A glutamate, set on a helix among aromatic and small nonpolar side chains, was the most distinctive residue of this site. It belonged to a rhodanese domain-containing protein from Acuticoccus sediminis, the target for an 87-residue minibinder.

Target sequence: MTRQVFRHIDVADALTLLDSPGIRVFDIRDKGSYDKRHVDGARHLTILDFETVIKTTARDTVVLVYCYHGFASQEYAAAFCDFGFQTVYSLDGGFEAWAQAVDQPPVRGDAGWLARGQRGAAPRHAAAG

Starting binder: QSDEEERRAAERLEAKLAALSPERRAEVLNKLKELVDKNVKNPRMRSLYKRLINQLIKGNFDGQSMDILRKPELAKVRKRLKRELGE

Structure prediction before any mutation:
């Protein structure tokens, strides 16, 4: 089935996605916000240059679009799909969620529940299953 | 002319749109969709512009929402919006 609908992605999965070779990440916030801080490797995308980007980017390129909060990016993500892009994501929570996760990564207290299992402790390690 | 003047003009238009009742805002902005259809050749771009206009109708003024009015192919749309808003 041909994919013609963009996908939602949260920050945790987007961090992994960013390691994909050849991924293109587009920041559709205003220029000032982009210049101040943006997702590493993101390019600023405006409606003024959108058609040039569409014409110069291969349709099999994985695309991630984000805005401030994850709403306007869905309109641009849908537009990429309309132009035949096969794999397009919109970042849930936008840059705000990204910045929060990067600046204050969850200190998962695996220790919290693992500490309860301390020796006797269930053997320690990541909380797999 | 300058980017700063265009930014301030867009901010004034956005503020006027936000101050309209939802019904008046929809009436004004739906007129712009007809001009998009008349002035934009690429149907996929027409669709994107109209979706962005729909966000404005809903009152969603994401920071670049008014930037479509800077597209040269939308000059008549920009002129009509200014006229509708008394600019």
């Amino acid at each position: 089935m041909t994919r013609q609908v963009f996908r939602h992605i949260d920050v945790a999965d987007a961090l992994t996605l960013l390691d994909s070779p050849g991924i293109r990440v587009f920041d559709i916030r205003d220029k000032g916000s982009y210049d101040k801080r943006h997702v590493d490797g993101a390019r600023h995308l405006t409606i003024l240059d959108f058609e040039t980007v569409i014409k110069t980017t291969a349709r099999d390129t994985v695309v991630l679009v984000y805005c401030y909060h994850g709403f306007a990016s869905q309109e641009y993500a849908a537009a990429f799909c309309d132009f035949g892009f096969q794999t397009v994501y919109s970042l849930d929570g936008g840059f705000e969620a990204w910045a929060q996760a990067v600046d204050q990564p969850p200190v998962r207290g695996d220790a919290g529940w693992l500490a309860r299992g301390q020796r006797g402790a269930a053997p320690r390690h990541a909380a797999a299953g | 002319q300058s980017d700063e003047e265009e930014r301030r003009a867009a901010e004034r238009l956005e503020a006027k749109l936000a101050a309209l009742s939802p019904e008046r805002r929809a009436e004004v902005l739906n007129k712009l969709k007809e001009l998009v259809d008349k002035n934009v050749k690429n149907p996929r771009m027409r669709s994107l512009y109209k979706r962005l206009i729909n966000q404005l109708i809903k009152g969603n003024f994401d920071g670049q929402s008014m930037d479509i009015l800077r597209k040269p192919e939308l000059a008549k749309v920009r002129k009509r919006l200014k006229r509708e808003l008394g600019e």

Every structure and binding effect here was computed and would need testing at the bench.

That glutamate was the target's E75, and the binder's third helix lay across it. Binder R51 formed salt bridges with target E75 and D82, and binder Q55 hydrogen-bonded to E75. Binder L48 rested against target I47, F50, E75 and A79, with binder M45 nearby on target F50, E51 and F83. Further along, binder Q64 hydrogen-bonded to the backbone of target I28, R29 and L45. Replacements always refer to the binder, and each variant was made from, and compared with, the best design so far, called the working design.

The Y49W/N60D variant's predicted grip on the target was looser than before. The tryptophan kept the tyrosine's contact with target I47 and reached target L48, while D60 gave up a faint touch on target F71. Elsewhere, binder Q55 lost its hydrogen bond to target E75, and binder Q64 its bond to target I28. The added packing may not have repaid those losses.

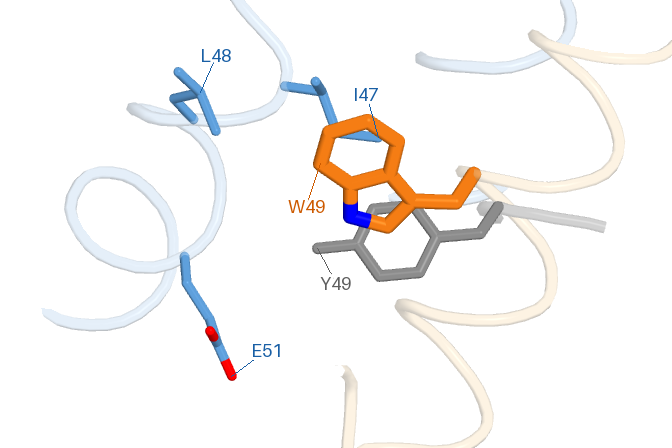
Y49W beside target I47, L48 and E51, with the old side chain gray, the new one orange and target residues blue. Each close-up shows one of several predicted models, with close polar atoms joined by dashes; the discussion ignores those that don't recur across predictions.

Following R8E/R24K, modelled binding was essentially unaltered. These positions, on the binder's first and second helices, made no lasting contact with the target before or after, which probably explains why even a charge reversal passed unnoticed. The starting binder remained the working design.

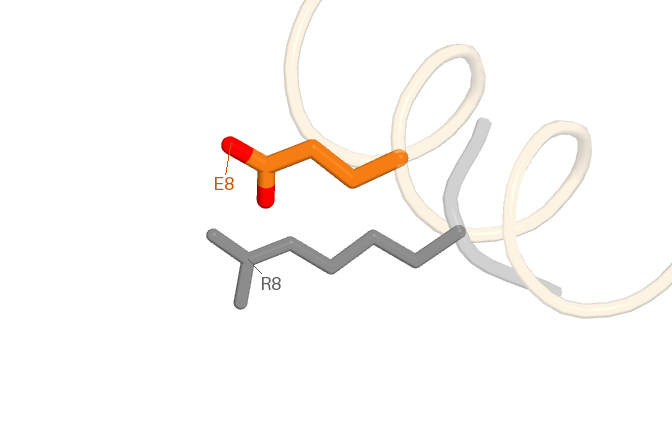
R8E, with no target residue near enough to be drawn.

After Q64K/I68S, the binder showed a large loss in predicted affinity. Glutamine's amide can both donate and accept hydrogen bonds, which suits exposed backbone. The lysine made none of those bonds and only grazed target I28, R29 and D30. On the fourth helix, S68 still touched target I47, though with less nonpolar surface to offer than isoleucine.

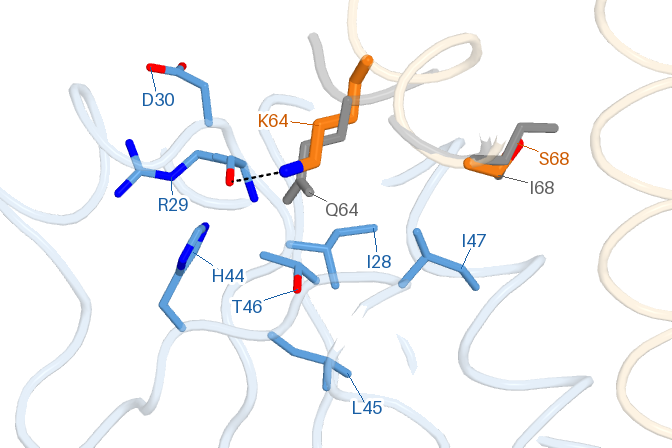
Q64K/I68S near target I28, R29, D30, L45 and I47.

In silico, the N42S/M45F/E73M variant's affinity declined steeply, and the binder could no longer be placed reliably on the target. Binder N42 had only brushed target F83, and binder E73 had sat near the like charge of target E51. M45 had been the most engaged of the three, so a rigid ring fitting poorly in place of its flexible chain was a plausible, unproven cause.

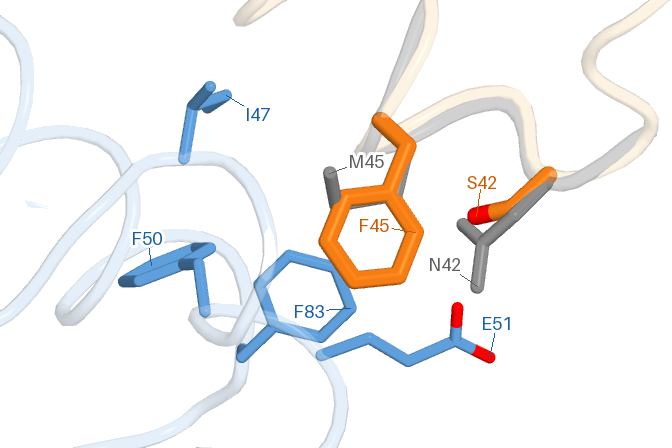
M45F and N42S near target I47, F50, E51 and F83.

Consider M45K/D62M/Q64N, which worsened predicted binding. K45 traded methionine's packing on target F50 and F83 for a salt bridge with target E51, while binder K71 lost its own bridge to that glutamate. In the loop, M62 added target Y68 to its contact with A72, and N64 kept the backbone bonds to target I28 and R29 but not L45. The new ion pair seemed a poor substitute for covering aromatic rings.

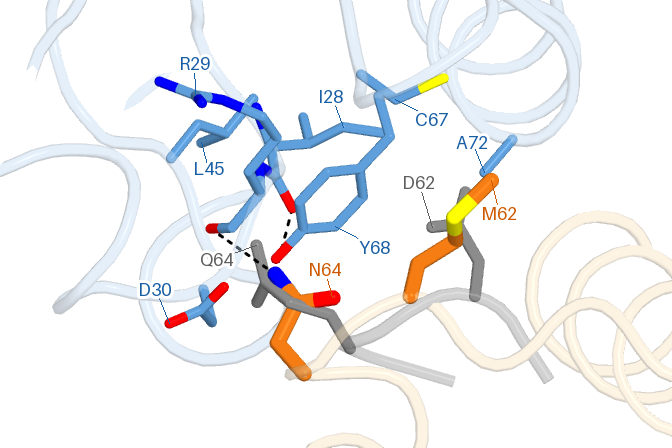
Q64N and D62M among target I28, R29, D30, L45, Y68 and A72.

The L48F/Q64N variant looked, by prediction, like a better binder than the working design. F48 kept all of leucine's partners and extended to target Y76, and binder R51 gained a hydrogen bond to the backbone of target E75. The shorter N64 retained only the bond to target I28. A ring filling this largely nonpolar hollow more fully was the likelier source of the gain, although it was not tested alone. This became the working design.

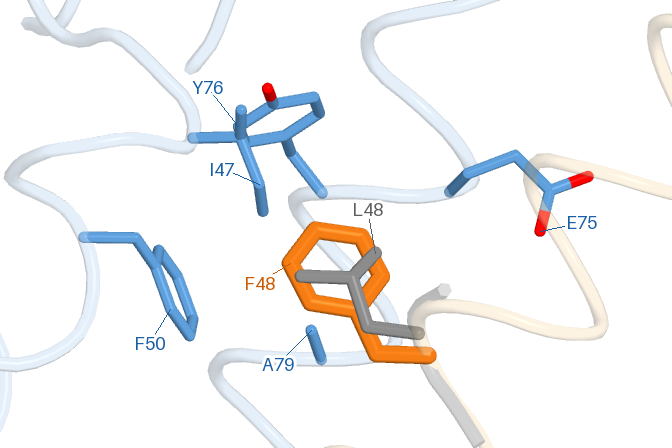
L48F among target I47, F50, E75, Y76 and A79.

The F48E/R51M/D67W variant's computed grip was far looser, with no dependable binding arrangement. It put a carboxylate where a ring had packed, close to target E75, and removed the arginine that paired with target E75 and D82. Either change could have been costly. The tryptophan's part was unclear, since binder D67 had only skimmed target I47 and L48.

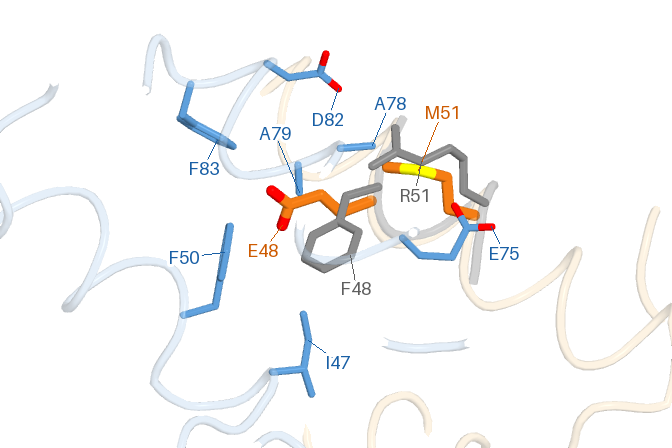
F48E and R51M laid onto the earlier design's pose, near target I47, F50, E75, A79 and D82.

Following M45R/K71Y, predicted binding was sharply reduced. R45 held no stable contact, abandoning methionine's place against target F50, E51 and F83. Y71 still lay on target I47 and L48 but could not form lysine's salt bridge with target E51, and binder R51 lost its backbone bond to target E75. As with lysine, a charged residue at binder position 45 seemed ill suited to the aromatic patch.

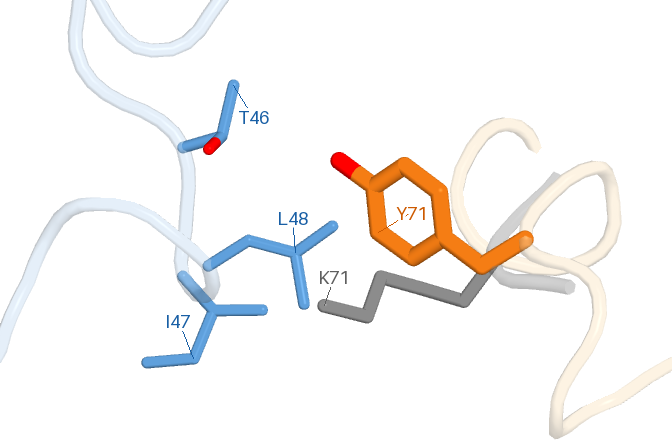
K71Y beside target T46, I47 and L48, with the old binder laid onto the new pose.

After L13M/L56I/I68H, the binder showed a gain in predicted affinity. Neither binder position 13 nor 56 engaged the target, but H68 left isoleucine's partner, target I47, to pack on target I28 and Y76 and hydrogen-bond to the tyrosine. Histidine suits such a spot by offering both a flat face and polar nitrogens. The neighbouring loop also gained contacts: binder F61 met target A72, binder D62 hydrogen-bonded to target H69, and binder N64 touched target Y68. H68 was the most direct explanation, though the other replacements may have helped indirectly. All three were carried forward.

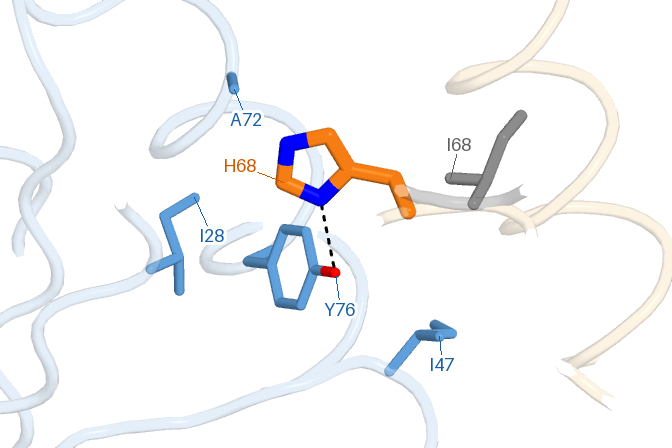
I68H among target I28, I47, A72 and Y76, with the old binder laid onto the new pose.

In silico, the M45I/Y49F/K71I variant's affinity fell far below that of the working design. The shorter, branched I45 reached target F83 but not F50 or E51, suggesting that being nonpolar was not enough there. F49 kept its contact with target I47, whereas I71 lost both target L48 and the salt bridge to target E51. Binder N64 also let go of target I28 and Y68.

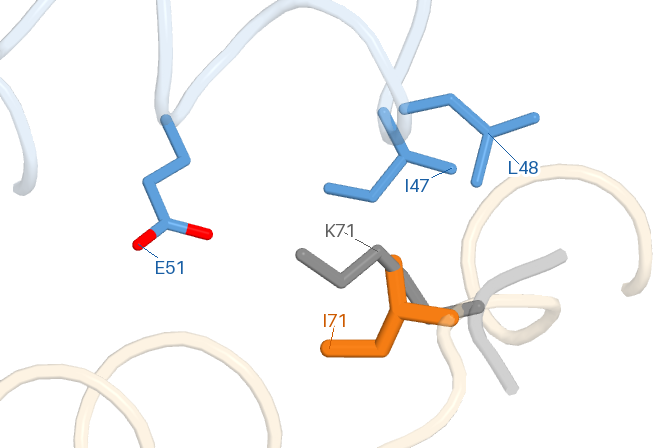
K71I beside target I47, L48 and E51.

Consider K71H/K76A, which improved predicted binding. H71 stayed against target I47 and L48 without the salt bridge to target E51, and binder position 76, on the fifth helix, was out of contact throughout. Binder H68 also lost its packing on target I28, so the contacts did not explain the gain. They did suggest that the bridge was dispensable. This variant became the working design.

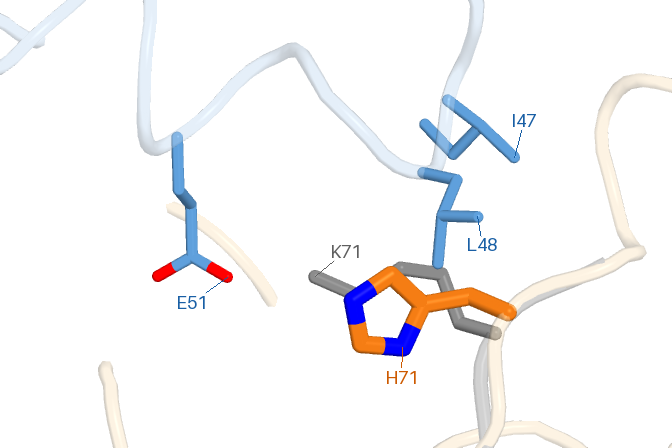
K71H beside target I47, L48 and E51.

The Y49V/N60Y/P72V variant looked like a worse binder in the model. The small V49 scarcely reached target I47, and V72, like the proline, only brushed target L48. Y60 packed on target F71, but binder F61 lost its hold on target F71 and A72, and binder D62 its packing on target H69. The new ring may simply have displaced a useful neighbour.

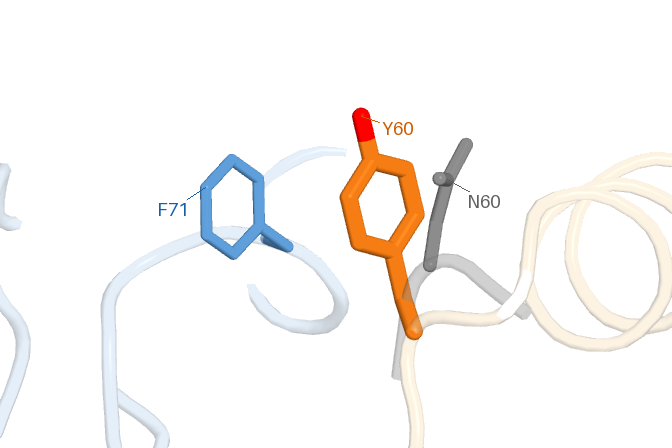
N60Y beside target F71.

The D62N/H68N variant's predicted grip was looser than the working design's. N68 preserved both the packing and the hydrogen bond with target Y76. N62 lay against target Y68 and H69 but lacked aspartate's hydrogen bond to H69, and binder F61 slipped off target F71. The cost may therefore have come from the loop, since a carboxylate is a stronger hydrogen-bond acceptor than an amide.

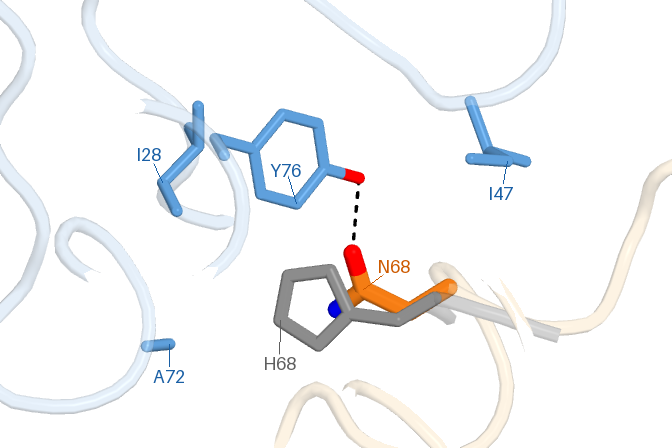
H68N among target I28, I47, A72 and Y76.

Following R44W/R70F, computed binding was greatly reduced. W44 left target D82 and spread over target F50, I54, A79 and F83, while binder M45 lost F50 and F83. The tryptophan apparently took over the methionine's surface, a reminder that a residue can gain contacts at a neighbour's expense. F70 lost the arginine's light touch on target I47 and L48.

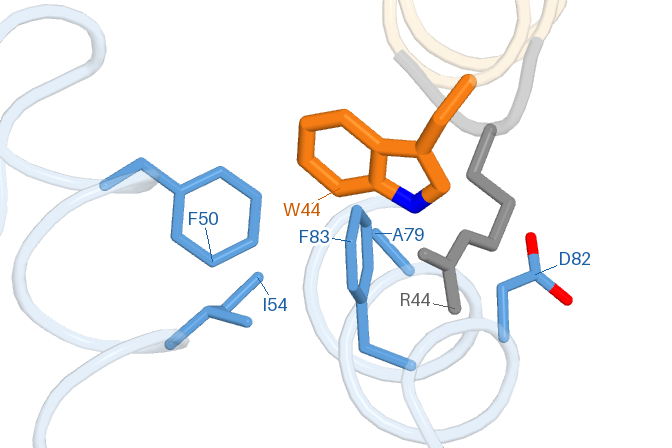
R44W among target F50, I54, A79, D82 and F83.

After S47N/Q55E/H68M, the binder showed a large loss in expected affinity. E55 replaced a hydrogen bond to target E75 with a nearby like charge, and binder R51 lost its backbone bond there. M68 fell back onto target I47, giving up the bond to target Y76, while N47 lost serine's slight contact with target D82. Repulsion and lost hydrogen bonds probably acted together.

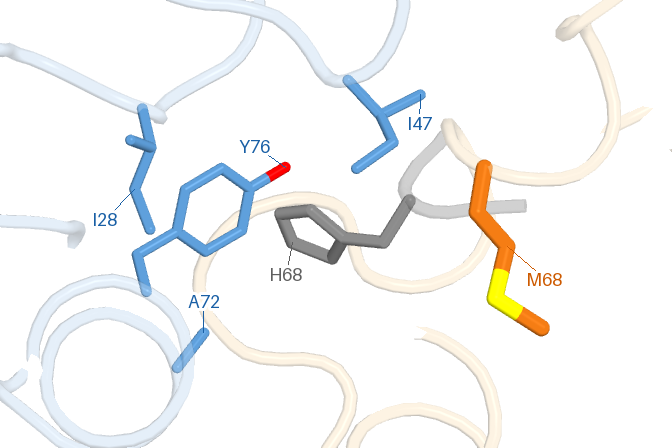
H68M among target I28, I47, A72 and Y76.

In silico, the M45R/F48Y variant's affinity declined drastically, leaving no trustworthy model of the complex. Arginine again displaced the methionine that had covered target F50 and F83, and tyrosine added a hydroxyl to the ring nestled among target I47, F50, Y76 and A79. Burying that group could be costly, but M45R had already featured in a large loss, so the tyrosine's share remained unknown.

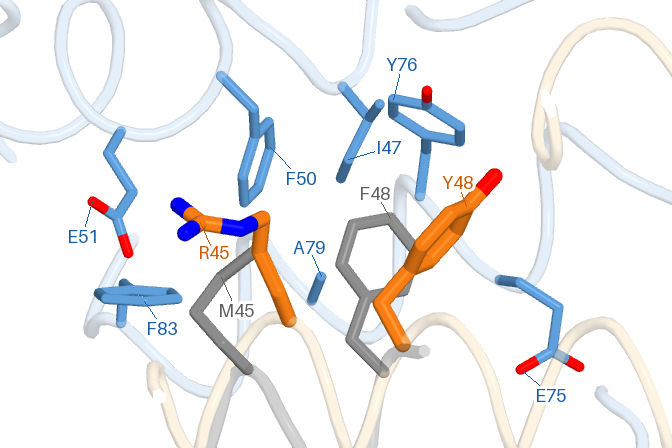
F48Y and M45R near target I47, F50, E51, E75, Y76, A79 and F83.

Consider R44F/R51M, which greatly worsened predicted binding. M51 still packed on target E75 but had neither the salt bridges to target E75 and D82 nor the backbone hydrogen bond. F44 kept target F83 and lost D82, and binder M45 came away from target F50. Stripping both arginines from this acidic stretch probably left its carboxylates without suitable partners.

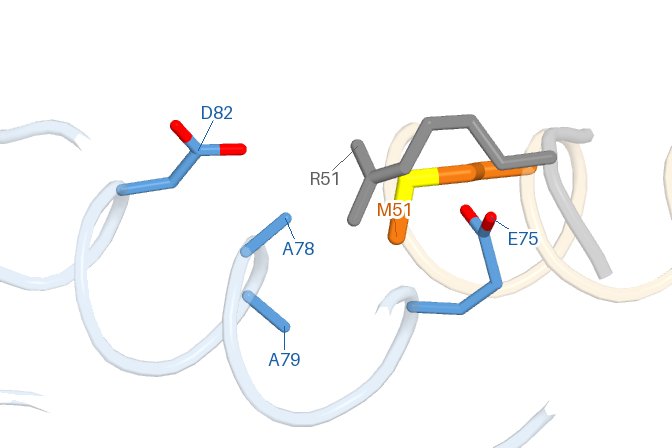
R51M beside target E75, A78, A79 and D82.

The best design overall was thus the one reached with K71H/K76A. It carried L13M/L48F/L56I/Q64N/I68H/K71H/K76A, had a confidently modelled interface, and was predicted to bind far better than the starting binder.

Final binder: QSDEEERRAAERMEAKLAALSPERRAEVLNKLKELVDKNVKNPRMRSFYKRLINQIIKGNFDGNSMDHLRHPELAAVRKRLKRELGE

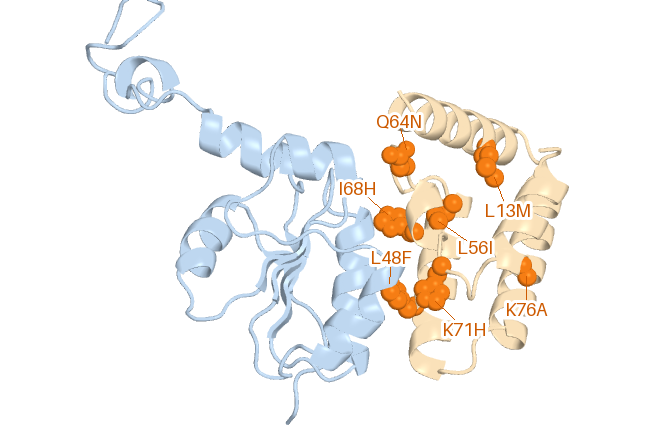
The final complex, with the target pale blue, the binder pale orange and the side chains that differ from the start as orange spheres.

Because replacements always came in groups, the preferences of single positions remained inferences. The predictions favored a third helix matched to the target's mix of nonpolar and acidic surface. That meant phenylalanine at binder position 48 among target I47, F50, Y76 and A79, and a long, flexible methionine at 45 against target F50 and F83, with binder Y49 and L52 packing alongside. For the acids, they favored arginine at 51 bridging target E75 and D82, a neutral hydrogen-bond donor at 55 for E75, and arginine at 44 beside D82.

Beyond that helix, the predictions favored binder F61 on target F71 and A72, aspartate at 62 bonding to target H69, a histidine at 68 that both packed on and bonded to target Y76, and histidine at 71 over target I47 and L48. They disfavored charged, branched or aromatic substitutes for binder M45, new acids near target E75, loss of the arginines facing the acidic stretch, and large rings at binder positions 44 or 60 that competed with neighbours for the same surface.